Biochemist: The target is a GCN5-like N-acetyltransferase, and the binder is an antibody Fv.

Target sequence: MIVIQSPRLQLSQFQMRDAQEVFGCITPAIARFMPWEPPSWSEYVTRCEKRVQAPEPNKFSFVVRRLDNRECLGMASLEDADSVSPVLGLWLKESAHGQGFGREVVAALVEWGHATLGKGSFIYPVAIQNIASRRIAENLHGEIIGNRTNPKYDSVVYRIPFYESPNSQFS

Starting design: VH: QVQLKESGPGLVAPSQSLSITCTVSGFSLTDYTINWVRQPPEKGLEWLGMILPLGSQLYNSALKSRLSITKDNSKSQVFLKMNSLQTDDTARYYCAMDEDDRGLGYWGQGTLVTVSA VL: NIMMTQSPSSLAVSAGEKVTMSCKSSQSLFLISKQKNYLAWYQQKPGQSPKLLIYWASNRDSGVPDRFTGSGSGTDFTLTINSVQTEDLAVYYCHQRLGEPTFGGGTKLEIK

Here is the predicted structure of the unmutated complex.
């Protein structure tokens, strides 16, 4: 089971026992900038069972939890892991917003994807109006490389490079 | 014709474990989710958990530390285990076939479990 | 969890009368993907197992008499029995599966 740790968070591979807590985090507000609508509990648990029993190749799905109290905050993903630039996904529950967790998750996934999968850059599609997610990408040195139209909204597509920590001392 | 029948111990002492078997016919456990629901005497219905076609289990979040649901597809049986029984676990325990978004269309007759010292 | 509140807890009517009972949820049961309310009603007659009456808030299950009507949307739902029959003596439960499944506390219908 894959586990990724950051200063305040743990990202662990999704398991069926996580389904109820993750489902409890989904709201219409979160779905506003996602390519899906909130599912019913029945739809969600059926989808989760299929995901766990027949996982898609080159897709990694992680539950985001706080280290200090194990609170479930949402989901993160890395898709198309065999491509030159895998695709990042993230959503966090509303009460977890505005605390720097989104940036921490994306940074942790980029570091893991580089160290484990050998990737040098990552694709992060973001709804144009999702200012918070756009700032995450830009703070991680992401640059816009294109646009995408979705049924619900238009997106900008960021490419986020793996970037060595600024506190590395060298000449 | 779809049928479900629960079989349980009747009387159980506090702190012991409960085991109930749901035997089904008229459908395959590989096609349908089975739910467990209980009803204390003169009280309402409480969902306990479910087992999905591929064998995954989900539980009532308040009770999940005490519950275990398993099945044997070849015997058409679903098993409910509940640990650390207390007197307020006295109830009629039902299994029901889940018809997806339509709901719980077929129920067993239920089996009464009394938790008494 | 989504809490389900039913009212009244009990009522008594004469055969032939119209009965309404209420079910309220702590959050909307409207499922956007299906454009329907994910709310069911169950009937439990004395000594019997629950029986599904209504799904999607207003759809009668097979074999359910026309006198049973489900209505409402969002957080407020009603079960109506247009002309109560003596065999309708039961407790009626609403049930949601939009979230982790929960039942209402029930409405007991008695026939005078």
């Amino acid at each position: 089971m894959i586990v990724i740790q950051s200063p305040r968070l743990q990202l662990s591979q999704f398991q069926m026992r996580d389904a109820q807590e993750v489902f409890g985090c989904i709201t219409p507000a979160i779905a506003r900038f996602m390519p899906w609508e909130p599912p019913s509990w029945s739809e969600y648990v059926t989808r989760c069972e299929k995901r766990v029993q027949a996982p898609e190749p080159n897709k990694f799905s992680f539950v985001v939890r706080r280290l200090d109290n194990r609170e479930c905050l949402g989901m993160a993903s890395l898709e198309d892991a065999d491509s030159v630039s895998p695709v990042l996904g993230l959503w966090l529950k509303e009460s977890a917003h505005g605390q720097g967790f989104g940036r921490e998750v994306v940074a942790a996934l980029v570091e893991w994807g580089h160290a484990t999968l050998g990737k040098g850059s990552f694709i992060y599609p973001v709804a144009i109006q999702n200012i918070a997610s756009r700032r995450i990408a830009e703070n991680l040195h992401g640059e816009i490389i294109g646009n995408r139209t979705n049924p619900k909204y238009d997106s900008v597509v960021y490419r986020i490079p793996f970037y060595e920590s600024p506190n590395s001392q060298f000449s | 014709q779809v049928q479900l029948k629960e079989s349980g111990p009747g009387l159980v002492a506090p702190s012991q474990s409960l085991s109930i078997t749901c035997t089904v016919s008229g459908f395959s456990l590989t096609d349908y989710t089975i739910n467990w629901v209980r009803q204390p005497p003169e009280k309402g219905l409480e969902w306990l958990g479910m087992i999905l076609p591929l064998g995954s289990q989900l539980y009532n979040s308040a009770l999940k530390s005490r519950l275990s649901i398993t099945k044997d597809n070849s015997k058409s049986q679903v098993f409910l285990k509940m640990n650390s029984l207390q007197t307020d676990d006295t109830a009629r325990y039902y299994c029901a076939m889940d018809e997806d978004d339509r709901g719980l269309g077929y129920w067993g007759q239920g089996t009464l479990v009394t938790v008494s010292a | 969890n989504i809490m389900m509140t039913q009212s009244p807890s009990s009522l008594a009517v004469s055969a032939g009368e119209k009965v309404t009972m209420s079910c309220k949820s702590s959050q909307s049961l409207f499922l956007i993907s299906k454009q329907k309310n994910y709310l069911a009603w169950y009937q439990q007659k004395p000594g019997q197992s629950p029986k599904l009456l209504i799904y999607w808030a207003s759809n009668r299950d097979s074999g359910v008499p026309d006198r049973f009507t489900g209505s409402g949307s969002g957080t407020d739902f009603t079960l109506t029995i247009n002309s109560v029959q003596t065999e309708d003596l039961a407790v009626y439960y609403c049930h949601q599966r939009l979230g982790e499944p929960t039942f209402g506390g029930g409405t007991k219908l008695e026939i005078k």

Where does the antibody sit?

Structural biologist: On a loop around Pro39 and Ser40, and on helices bearing Met16, Gln20 and the stretch from Trp41 to Gln53. Every structure and binding effect here is computed rather than measured. Antibody residues carry H: or L: for the heavy or light chain and are numbered sequentially along each; target residues have no prefix.

Biochemist: Call the best design so far the baseline. Is it correct to say that H:Gly55→His outperforms it?

Structural biologist: No, predicted performance is on par, so glycine stays. This CDR-H2 position hydrogen-bonds to Glu49 through its backbone, and histidine does the same, which probably explains why the added side chain matters little.

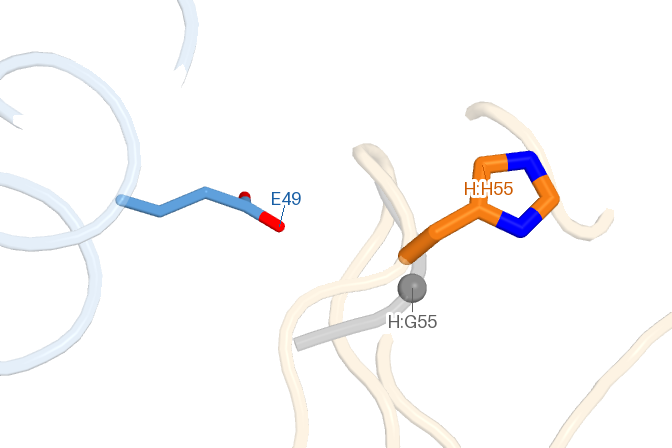
H:Gly55→His beside Glu49, with the old residue gray, the new one orange and the target blue. In every panel, a dashed line is a polar contact in that particular model; the description keeps to bonds found in a majority of the models.

Biochemist: Rate L:Arg97→Ser as positive, negative or null for affinity.

Structural biologist: Positive, by prediction, and it becomes the baseline. The CDR-L3 arginine hydrogen-bonds to Ser42, whereas serine only grazes Trp41. However, H:Asp101 in CDR-H3 now bonds to Ser42, so removing the long side chain may let that loop settle against the target.

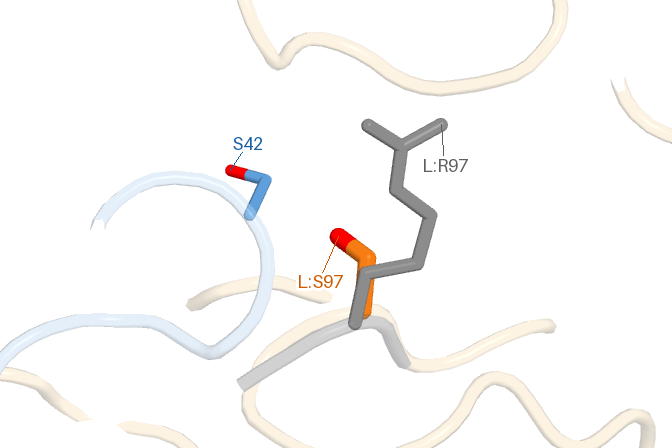
L:Arg97→Ser with the target's Ser42.

Biochemist: Would H:Met50→Tyr/L:Leu31→Lys outcompete the baseline?

Structural biologist: No, it is expected to lose badly. In the baseline, H:Met50 in CDR-H2 brushes Trp41 and Val45, while L:Leu31 in CDR-L1 rests against Pro38, Pro39 and Ser40. The candidate has no reliable bound structure, so I can neither describe new contacts nor blame one swap.

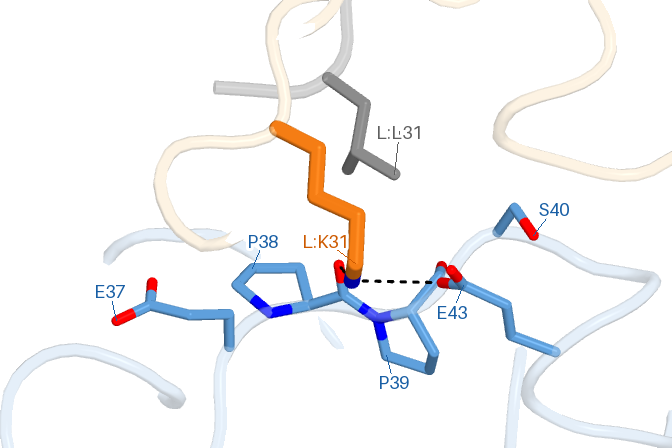
L:Leu31→Lys with the target's Glu37 to Ser40 and Glu43.

Biochemist: Say whether H:Leu54→Ala raises binding.

Structural biologist: It doesn't; modelled binding is flat, and leucine stays. Alanine preserves this CDR-H2 position's backbone bond to Glu49 and its packing against Glu49 and Gln53, so the extra bulk seems dispensable. Nearby H:Ser56 loses a hydrogen bond to Gln53 at no evident net cost.

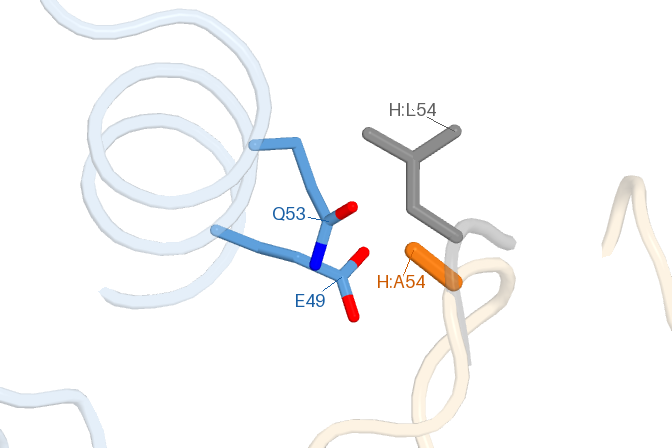
H:Leu54→Ala beside the target's Glu49 and Gln53.

Biochemist: Does H:Leu58→Trp reduce binding?

Structural biologist: Yes, predicted binding falls sharply. This CDR-H2 leucine nestles among Met16, Trp41 and Val45, a hydrophobic patch. With tryptophan, the antibody cannot be placed with confidence. My inference is that the double ring is too large for the space.

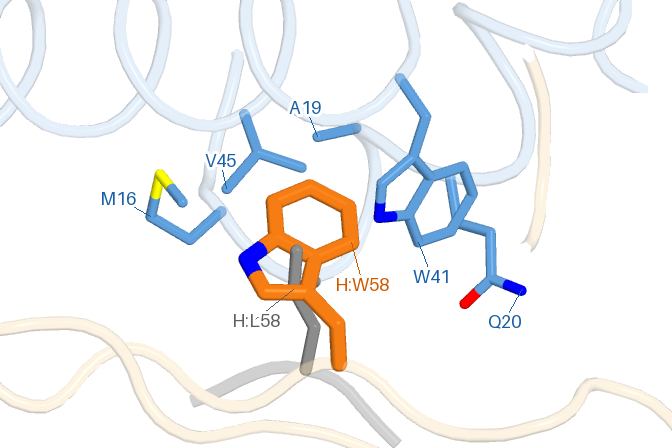
H:Leu58→Trp among the target's Met16, Ala19, Gln20, Trp41 and Val45.

Biochemist: Is it fair to say that H:Met50→Ala/L:Tyr38→Asn outperforms the baseline?

Structural biologist: No, it is predicted to underperform by a wide margin. Both swaps shrink a side chain: the methionine lightly touching Trp41 and Val45, and the CDR-L1 tyrosine lying against Ser40. Lost packing is plausible, but the candidate's binding geometry is uncertain, and either swap or both could be responsible.

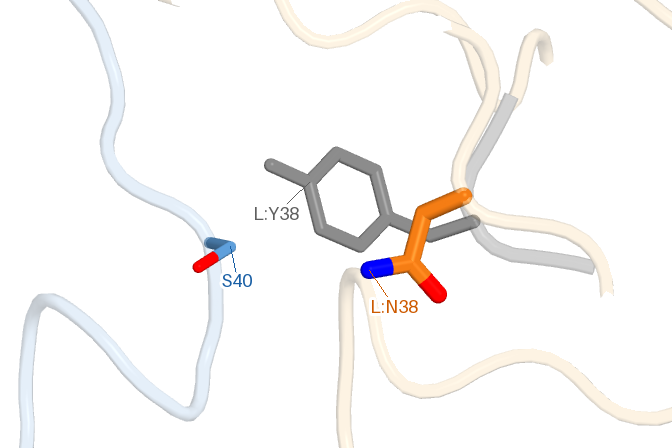
L:Tyr38→Asn with the target's Ser40.

Biochemist: How would you rate H:Ser56→Thr for affinity?

Structural biologist: Strongly negative in the prediction. This CDR-H2 serine fits against Met16 and Glu49, hydrogen-bonds to Glu49 through both backbone and side chain, and also bonds to Gln53. Threonine keeps a hydroxyl yet yields no trustworthy complex. Its extra methyl may crowd the site or turn that hydroxyl away.

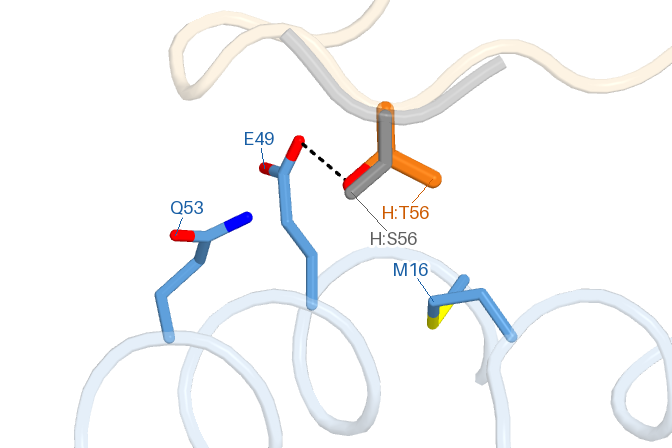
H:Ser56→Thr with the target's Met16, Glu49 and Gln53.

Biochemist: Would L:Leu31→Arg outcompete the baseline for the target?

Structural biologist: No, the computation suggests it would lose. Arginine keeps the contact with Pro38 but gives up those with Pro39 and Ser40. A compact, nonpolar leucine probably covers these proline rings better than a long, charged side chain can.

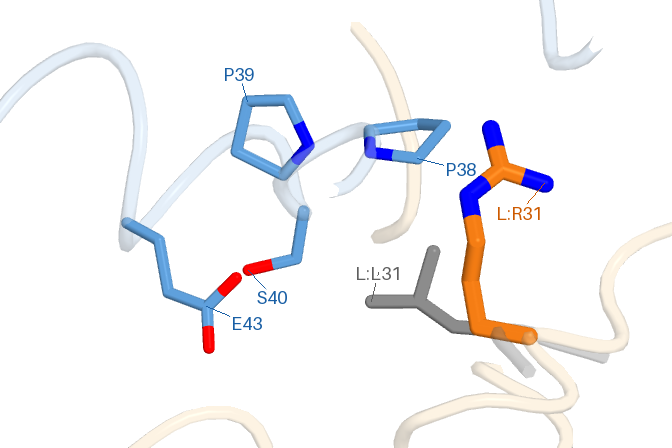
L:Leu31→Arg near the target's Pro38, Pro39, Ser40 and Glu43.

Biochemist: Tell me whether L:Leu31→Trp raises binding.

Structural biologist: It doesn't; it greatly lowers predicted binding. Leucine lies along Pro38 to Ser40, but no dependable arrangement emerges with tryptophan. Being hydrophobic is apparently not enough here, and size and shape seem to count too.

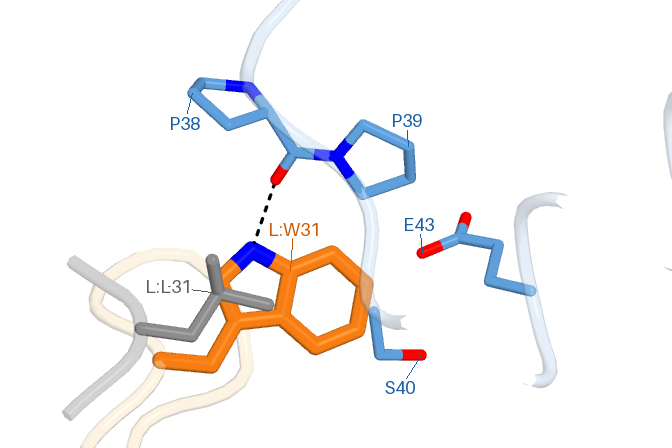
L:Leu31→Trp near the target's Pro38, Pro39, Ser40 and Glu43.

Biochemist: Does L:Ser33→Thr reduce binding?

Structural biologist: No, computed binding holds, and the baseline keeps serine. Either residue at this CDR-L1 position leans on Glu37. There seems to be room for the extra methyl, unlike at H:Ser56, but it finds no new partner.

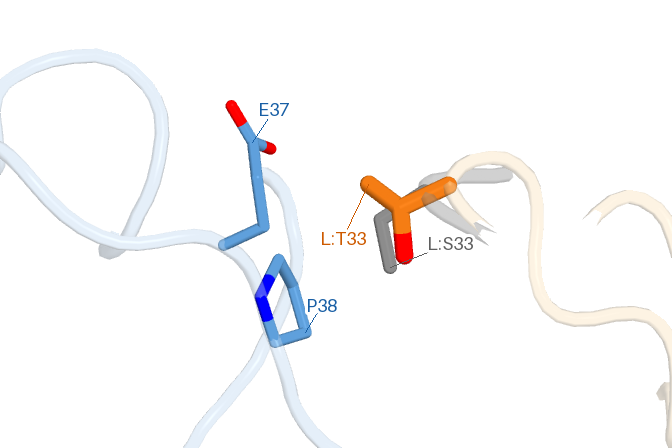
L:Ser33→Thr beside the target's Glu37 and Pro38.

Biochemist: Is it correct to say that L:Glu100→Pro outperforms the baseline?

Structural biologist: Correct; it is predicted to do far better, and it becomes the baseline. The CDR-L3 glutamate hydrogen-bonds to Gln20. Proline trades that bond for packing against Gln20, Phe23 and Trp41. Its nonpolar ring likely suits those aromatic neighbours better than a carboxylate does. It may also stiffen the loop in which L:Leu98 makes a backbone-to-backbone hydrogen bond with Trp41.

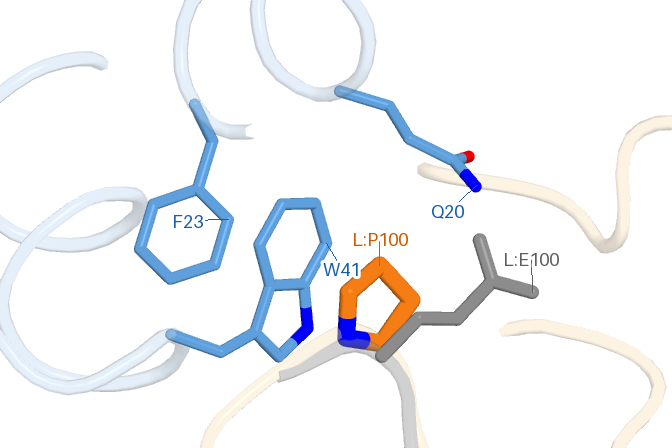
L:Glu100→Pro with the target's Gln20, Phe23 and Trp41.

Biochemist: Rate H:Gly55→Pro as positive, negative or null.

Structural biologist: Negative, and heavily so, as modelled. The backbone hydrogen bond to Glu49 gives way to one with Gln53. Proline lacks the amide hydrogen that glycine and histidine can both donate, and it restricts the backbone's shape. Either could explain why histidine is tolerated and proline is not.

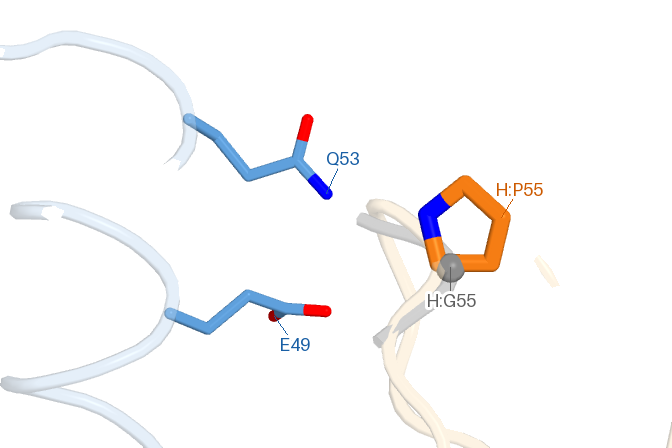
H:Gly55→Pro beside the target's Glu49 and Gln53.

Biochemist: Would H:Leu58→Phe/H:Asp101→Glu outcompete the baseline?

Structural biologist: Yes, it is expected to, and both swaps carry forward. Phenylalanine keeps Met16, Trp41 and Val45 and also reaches Ala19, perhaps filling a space that tryptophan overfills. In CDR-H3, the aspartate bonds to Ser40 in the current baseline; the longer glutamate retains that bond and adds packing against Ser42. Elsewhere, L:Leu98 gains contact with Ser40, and L:Asn1 loses a hydrogen bond to Gln20. Neither swap can take the credit alone.

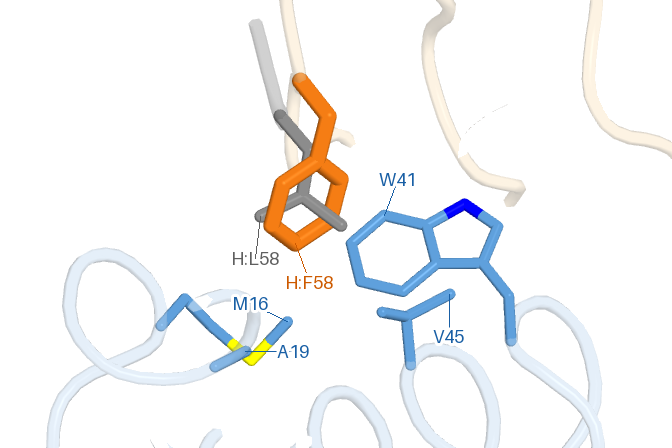
H:Leu58→Phe among the target's Met16, Ala19, Trp41 and Val45.

Biochemist: Say whether L:Gly99→Ala raises binding.

Structural biologist: It doesn't; predicted binding is flat, so glycine remains. Both residues at this CDR-L3 position merely skim Phe23 and Trp41, and the methyl appears to add nothing useful.

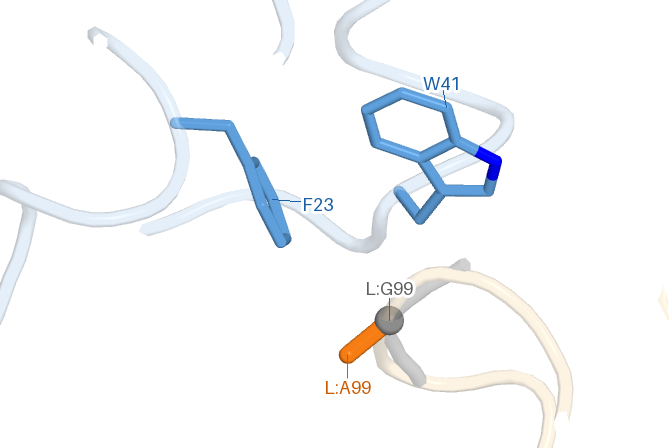
L:Gly99→Ala near the target's Phe23 and Trp41.

Biochemist: Which design comes out best overall?

Structural biologist: The one carrying H:Leu58→Phe/H:Asp101→Glu/L:Arg97→Ser/L:Glu100→Pro. It is predicted to bind far better than the starting antibody, and its interface is modelled with confidence.

Final design: VH: QVQLKESGPGLVAPSQSLSITCTVSGFSLTDYTINWVRQPPEKGLEWLGMILPLGSQFYNSALKSRLSITKDNSKSQVFLKMNSLQTDDTARYYCAMDEDERGLGYWGQGTLVTVSA VL: NIMMTQSPSSLAVSAGEKVTMSCKSSQSLFLISKQKNYLAWYQQKPGQSPKLLIYWASNRDSGVPDRFTGSGSGTDFTLTINSVQTEDLAVYYCHQSLGPPTFGGGTKLEIK

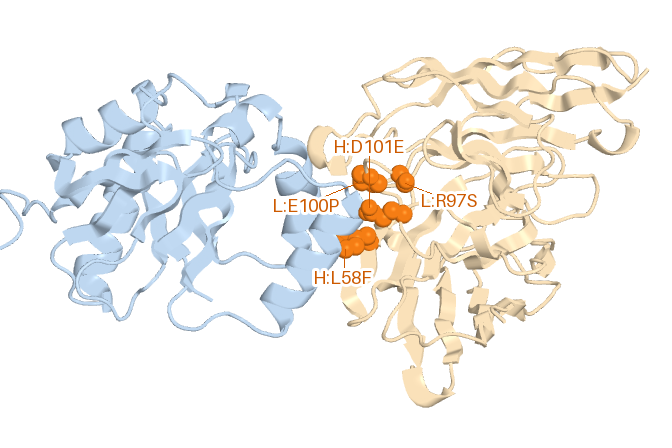
The whole final complex, with the target pale blue, the antibody pale orange and the changed side chains as orange spheres.

Biochemist: So what does this target want from a binder?

Structural biologist: The predictions favor well-fitted nonpolar side chains around Trp41. That means proline at L:100 and leucine or phenylalanine at H:58, with H:Met50 alongside and L:Leu98 bonding to the target's backbone. At Glu49, they favor hydrogen bonds from the backbone of H:54 to H:56, plus the small hydroxyl-bearing side chain of H:Ser56.

Along Pro39 to Ser42, the preferred design keeps L:Leu31 and L:Tyr38, has a small serine at L:97, and offers a hydrogen-bonding carboxylate at H:101. The evidence for H:Met50, L:Tyr38 and the gain from H:Phe58 with H:Glu101 comes only from paired swaps.

The predictions argue against tryptophan at H:58 or L:31, arginine at L:31, threonine at H:56 and proline at H:55. They favor adding packing where there is room while leaving the hydrogen bonds to Glu49 intact.